Engineer: The target is a GAF domain-containing protein from Flavobacteriales, possibly just one domain of it: MLQEAKHQEIQLKAIQIIDKNLSMREKQKAICTLLRSEIRHYDWVGFYMKDAEKDELVLGQFEGEPTGHKRIPFGKGICGEGAIQKRTINVSDVSAVDNYIACSIETKSELVVPIMDGDRFIGQIDVDSHTPSAFNIRDERLLEAICKRLAEYY

The starting design is an 88-residue minibinder: MIEVNYLPEELLSDERVLELIEEAAEEARARGYRYMVIAFLDEEGRIVDNVIFRFRDGRSGPFALARVRPRRVRSAEELREALREIFR

Structure prediction before any mutation:
């Protein structure tokens, strides 16, 4: 049974990873591993970071099946829309979204949460599930807490 | 394997609710679904909670989905009706 206490425990573990003396690459990878191991319906977890010069997202660390979407223009798909809106986007049914990129035919729902330094978009965490309607408010709060803490180290 | 995430508190005191959810899950499994999901929505349609049954690991497959607004489902029988709609 997934409970608020479980999400709070996962959040604590993620914050402990973020606060370690690790490279950002190592932090991202460890967070992806943690989330996938703790939450069974998180079928893909990855980071997309803003390119230094272009309005594009560049794939960072991830866990799950490899993707061909290593670069995503702003505004393209759910991830690219997240970079434009700069807020949490929770899609319960990806087939109902006109502006989505099919990263995997098996994906049914997707949660995207930005990493923000004030108003500056740094990047985002992207979580896919093969389960429709997979992400509730506690999932949003967990990822938002992770991204807020990560932003402090940019 | 059955993974149950949350039941709304206003329905938890009714043991019949648990039986209905388990019956729906068994029917979904028997029909060959890989997942069954009950999403509980607020008035704006946001998912405030959900119940997820994964009947086997691995790739996605057919799923059964119910979207329920708990403030508009006041009894186990109303929940039964909502869940029954996913199998028509």
């Amino acid at each position: 049974m997934l409970q608020e206490a479980k999400h709070q425990e996962i959040q604590l573990k993620a914050i402990q990873i973020i606060d370690k003396n690790l490279s950002m690459r190592e932090k991202q990878k460890a967070i992806c591993t943690l989330l996938r191991s703790e939450i069974r319906h998180y079928d893909w977890v990855g980071f997309y970071m803003k390119d230094a010069e272009k309005d594009e997202l560049v794939l960072g660390q991830f866990e799950g099946e490899p993707t061909g979407h290593k670069r995503i223009p702003f505004g393209k798909g759910i991830c690219g829309e997240g970079a434009i809106q700069k807020r949490t986007i929770n899609v319960s049914d990806v087939s109902a979204v006109d502006n989505y990129i099919a990263c995997s035919i098996e994906t049914k729902s997707e949660l995207v949460v930005p990493i923000m330094d004030g108003d500056r978009f740094i990047g985002q965490i992207d979580v896919d599930s093969h389960t429709p309607s997979a992400f509730n408010i506690r999932d949003e709060r967990l990822l938002e807490a992770i991204c807020k803490r990560l932003a402090e180290y940019y | 394997m059955i993974e149950v995430n949350y039941l709304p508190e206003e329905l938890l005191s009714d043991e019949r609710v648990l039986e209905l959810i388990e019956e729906a899950a068994e029917e979904a499994r028997a029909r060959g679904y890989r997942y069954m999901v009950i999403a509980f929505l607020d008035e704006e349609g946001r998912i405030v909670d959900n119940v997820i049954f994964r009947f086997r690991d691995g790739r996605s497959g057919p799923f059964a989905l119910a979207r329920v607004r708990p403030r508009r489902v006041r009894s186990a029988e109303e929940l039964r009706e909502a869940l029954r709609e996913i199998f028509r």

Where do they meet?

Analyst: Mainly along the target's loop from H130 to N136, continuing into I137 and R138 on a helix, with R40, H41, D43 and K108 also taking part. The binder approaches with a strand and several loops. All structures and binding effects here are computed predictions, not laboratory measurements.

Engineer: What does Y35→N + M36→F do to the binder?

Analyst: Loop residue Y35 rests against the target's H130, while M36, on the second strand, has no lasting contact. The pair is predicted to be beneficial and becomes the parent sequence, the best design so far. N35 hydrogen bonds to the target's T131, and F36 stays out of contact. A small amide may suit that hydroxyl-bearing neighbor, though neither replacement is isolated.

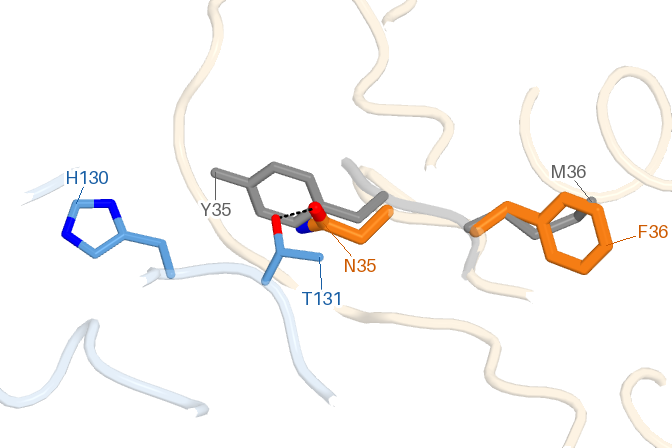
Y35→N + M36→F near target H130 and T131, with old side chains in gray, new ones in orange and target residues in blue. Dashes in these pictures mark polar contacts in a single prediction; the discussion ignores those that don't recur across predictions.

Engineer: What about L12→V + A39→R?

Analyst: L12, in the first helix, makes no steady contact, and A39, on the second strand, grazes the target's S133. This design is predicted to be strongly deleterious. The binder shifts, R39 only brushes target S92 and S133, and binder V48 gains a backbone hydrogen bond to target R138. Arginine may be too bulky here, or the smaller valine may loosen the fold.

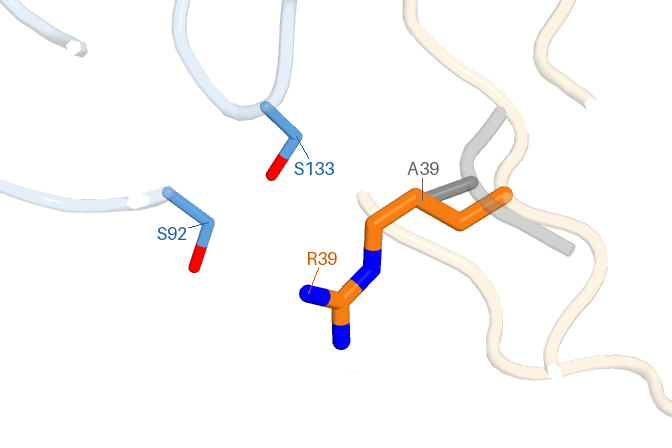
A39→R with target S92 and S133.

Engineer: And Y6→S + D49→H?

Analyst: Y6, on the first strand, lies against the target's Q3, and D49, on the third, forms a salt bridge with target R138. The combination is predicted to be strongly deleterious, and no reliable binding arrangement emerges. It removes both an aromatic surface and a negative charge, and either loss could matter.

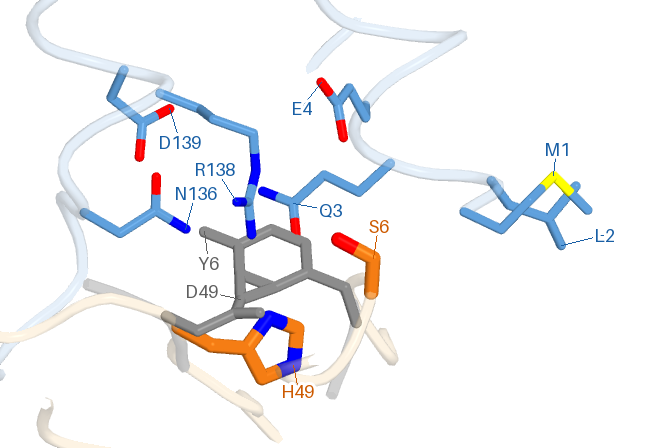
Y6→S + D49→H overlaid on the parent pose, near target Q3, N136 and R138.

Engineer: How does Y6→R + R46→K fare?

Analyst: Y6 again starts against target Q3, while loop residue R46 has no stable partner on the target. The effect is predicted to be strongly deleterious, with the binder's placement uncertain. Lysine preserves the charge at 46, so suspicion leans toward exchanging the ring at 6 for a flexible, positive side chain.

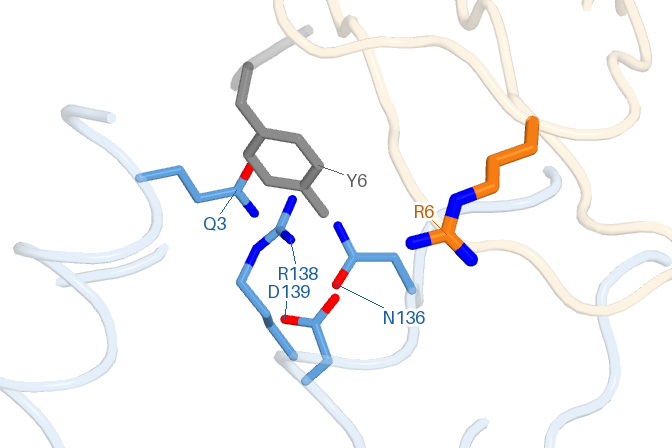
Y6→R overlaid on the parent pose, near target Q3, N136, R138 and D139.

Engineer: What happens with V37→E + S60→T?

Analyst: V37, on the second strand, sits against the target's P132, and loop residue S60 hydrogen bonds to target E106. Together the replacements are predicted to be strongly deleterious, leaving no dependable model of the complex. Threonine keeps a hydroxyl, whereas glutamate brings charge to a nonpolar proline ring, which seems the likelier problem.

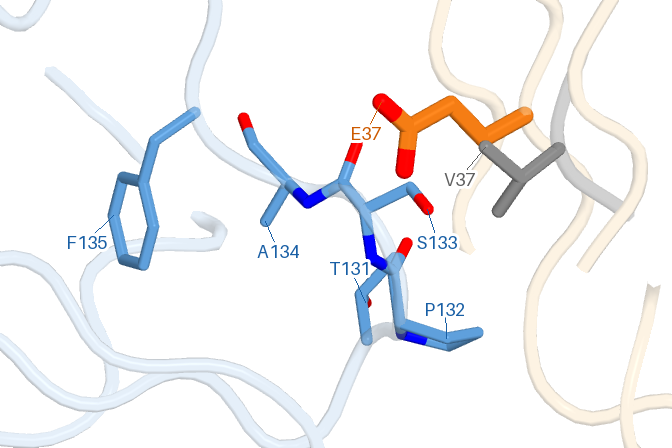
V37→E overlaid on the parent pose, beside target T131 through F135.

Engineer: Suppose the pair is Y6→R + R46→A?

Analyst: The starting point is the same, with Y6 touching target Q3 and R46 out of contact. This too is predicted to be strongly deleterious, without a settled pose. The result holds whether 46 keeps its charge or not, which points toward the shared Y6→R, although both designs also lose R46.

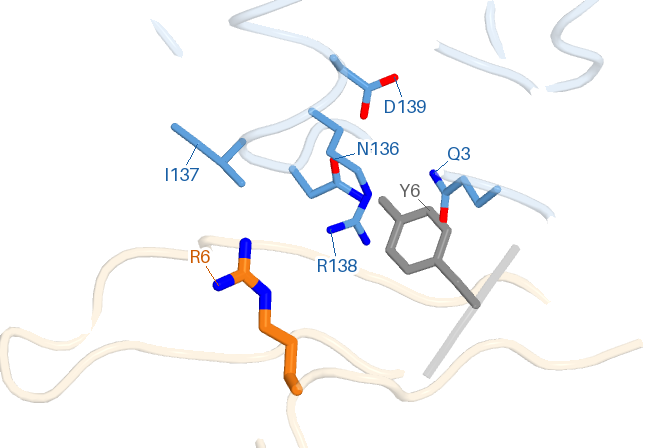
Y6→R overlaid on the parent pose, with target Q3 and N136 through D139.

Engineer: What comes of I47→L + N50→K?

Analyst: Loop residue I47 nestles against target S133 and N136 and shares a backbone-to-backbone hydrogen bond with I137. N50, on the third strand, hydrogen bonds to the target's N136 and to the backbone of S133 and A134. The design is predicted to be strongly deleterious and has no trustworthy pose. A long lysine probably cannot reproduce the short amide's bonds, and leucine's different branching may contribute.

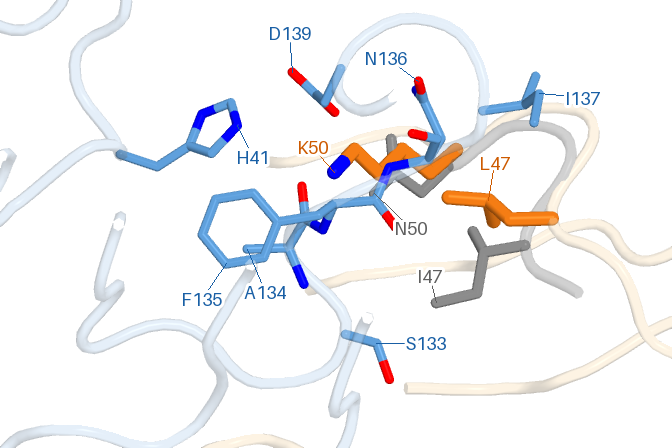
I47→L + N50→K overlaid on the parent pose, near target H41 and S133 through I137.

Engineer: How about N5→L + N35→Q + R67→L?

Analyst: N5, on the first strand, lightly touches target Q3 and H41. N35 hydrogen bonds to target T131, and R67, on the fourth strand, has no steady contact. The trio is predicted to be beneficial and forms the new parent sequence. Q35 keeps the T131 bond, leans against that residue and also bonds to the H130 backbone. L5 makes no lasting contact, and L67 skims target S95.

Elsewhere, binder R54 gains a hydrogen bond to T131, A64 gains a backbone hydrogen bond to K108, and L65 meets I105. Glutamine's extra reach may help, but the credit belongs to the set.

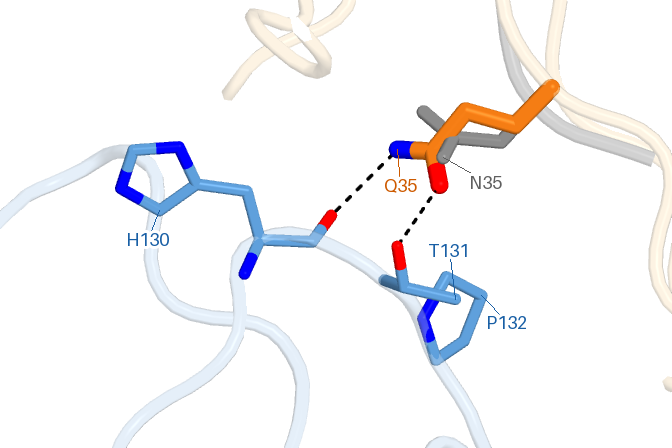
N35→Q with target H130, T131 and P132.

Engineer: What does I47→V + N50→W give?

Analyst: I47 holds its contacts with target S133, N136 and I137, and N50 is bonded to S133, A134 and N136, also pressing against the last. The prediction is strongly deleterious, and the binder cannot be placed with confidence. Tryptophan is plausibly too large for this polar niche, while valine offers less packing surface than isoleucine.

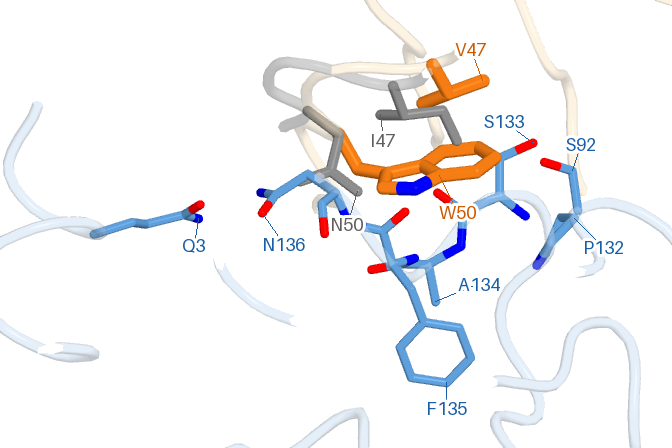
I47→V + N50→W overlaid on the parent pose, near target P132 through N136.

Engineer: And N50→D + R59→Y?

Analyst: N50 has those same bonds, and loop residue R59 by now only grazes target E106 and H130. These replacements are predicted to be strongly deleterious, again with no reliable pose. Aspartate matches asparagine in size but lacks its hydrogen bond donor, so it may fit poorly against backbone carbonyls. The tyrosine's share is unknown.

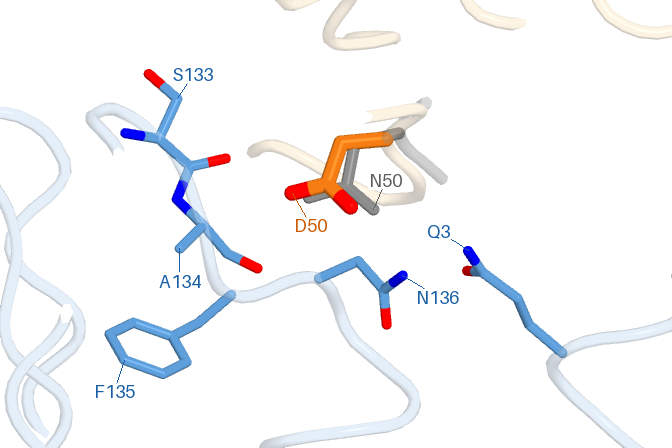
N50→D overlaid on the parent pose, with target Q3 and S133 through N136.

Engineer: What is the effect of A39→V + R54→L?

Analyst: A39 just reaches target S133. Loop residue R54 forms a salt bridge with target D43, lies against H41, and hydrogen bonds to T131 and the R40 backbone. The pair is predicted to be strongly deleterious, and the complex is left poorly defined. Leucine cannot supply those polar interactions, a likely cause, though valine might also crowd position 39, as arginine may have.

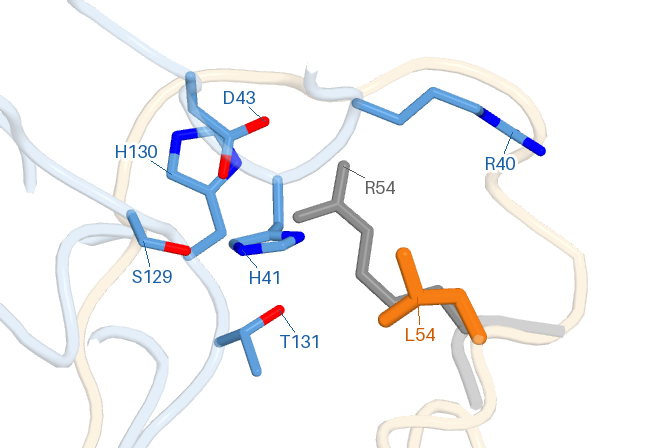
R54→L overlaid on the parent pose, near target R40, H41, D43 and T131.

Engineer: What about F55→E + L67→R?

Analyst: Loop residue F55 has no steady contact, and L67 skims target S95. This design is predicted to be beneficial and takes over as the parent sequence, restoring the original R67. Neither new side chain engages the target. Binder I2 now rests on target K108, while Q35 stops packing against T131 but keeps its hydrogen bond there. The contacts do not clearly explain the gain.

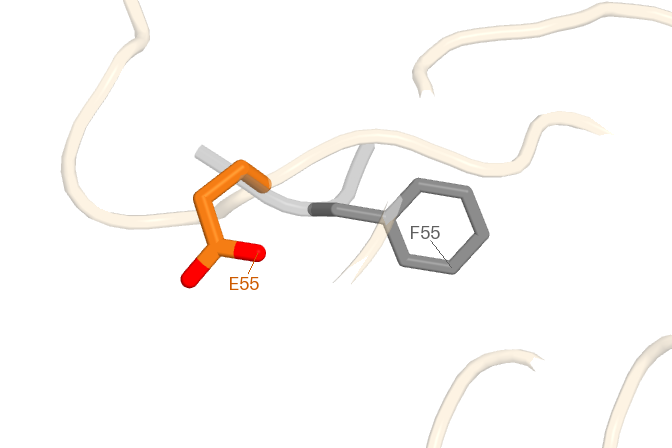
F55→E, with no target residue close enough to be drawn.

Engineer: How does N50→S + F63→N turn out?

Analyst: N50 bonds to target S133, A134 and N136, and loop residue F63 is in slight contact with target K108. The outcome is predicted to be strongly deleterious, with no convincing pose. Serine is polar but probably too short to span those partners. Every replacement of N50 so far fits a need for asparagine's particular geometry, though each comes with a second change.

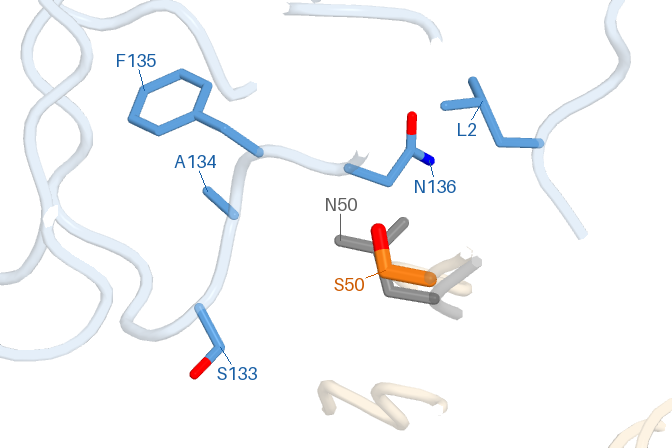
N50→S overlaid on the parent pose, with target L2 and S133 through N136.

Engineer: And L18→S + R56→Y?

Analyst: L18, in the second helix, brushes target M1, and loop residue R56 sits near the target's R40, which is also positive. The pair is predicted to be neutral, so the parent sequence stands. S18 loses contact and Y56 only grazes R40. Both positions may be peripheral, or relief of the repulsion may be offset by losing the leucine.

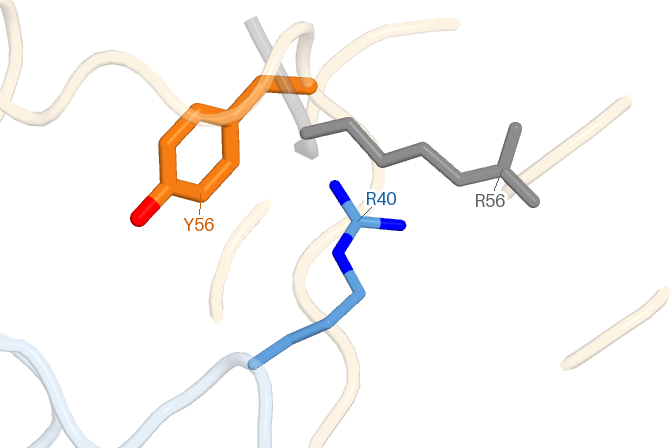
R56→Y beside target R40.

Engineer: What does Q35→I + V48→L + D49→K do?

Analyst: Q35 hydrogen bonds to target T131. V48, on the third strand, lightly touches target N136, I137 and R138, and D49 pairs with R138. The set is predicted to be strongly deleterious and yields no dependable pose. Isoleucine's side chain cannot hydrogen bond, and lysine would face a like charge. As with histidine at 49, losing the salt bridge is a plausible contributor.

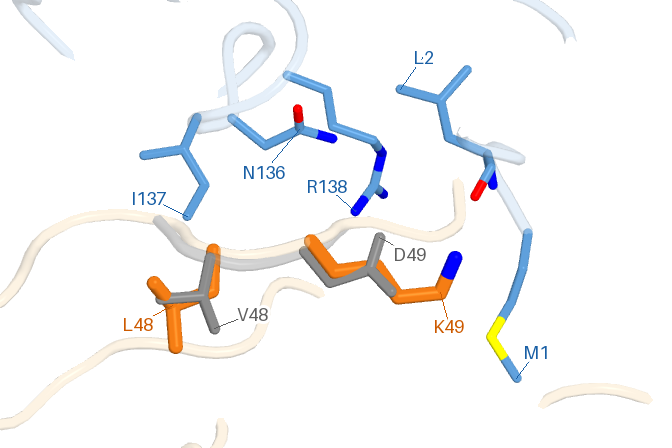
V48→L + D49→K overlaid on the parent pose, near target N136, I137 and R138.

Engineer: Which design is best overall?

Analyst: The one carrying N5→L + Y35→Q + M36→F + F55→E relative to the start: MIEVLYLPEELLSDERVLELIEEAAEEARARGYRQFVIAFLDEEGRIVDNVIFRERDGRSGPFALARVRPRRVRSAEELREALREIFR

It is predicted to be a large improvement on the starting design, with a confidently modelled interface.

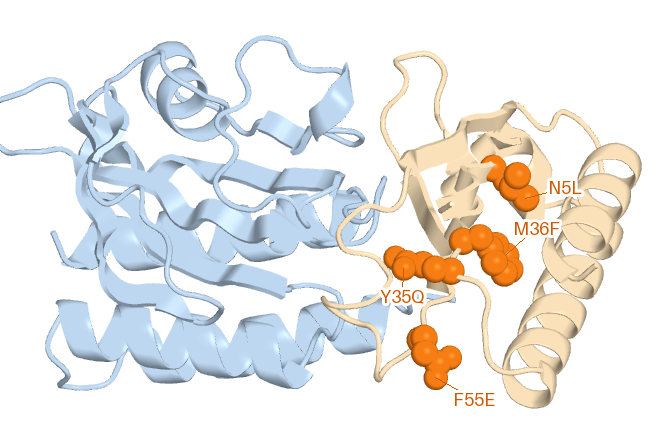
The whole final complex, with the target in pale blue, the binder in pale orange and side chains that differ from the start as orange spheres.

Engineer: So what does this target want from a binder?

Analyst: The predictions favor a close fit along target H130 to R138. That means asparagine at binder position 50 to bond with S133, A134 and N136, isoleucine at 47 beside it, and an amide at 35 for T131. Nonpolar I2, V4, V37 and V68 cover the target's P132, and I52 lies against H41, T131 and A134. Tyrosine is favored at 6, where it hydrogen bonds to target S133 in the best design.

The predictions also favor complementary charges, with binder D49 facing R138 and binder R54 facing D43. They argue against replacing N50, losing either salt bridge or the ring at 6, putting charge against P132, or enlarging A39. Because every design combines replacements, these preferences remain inferences.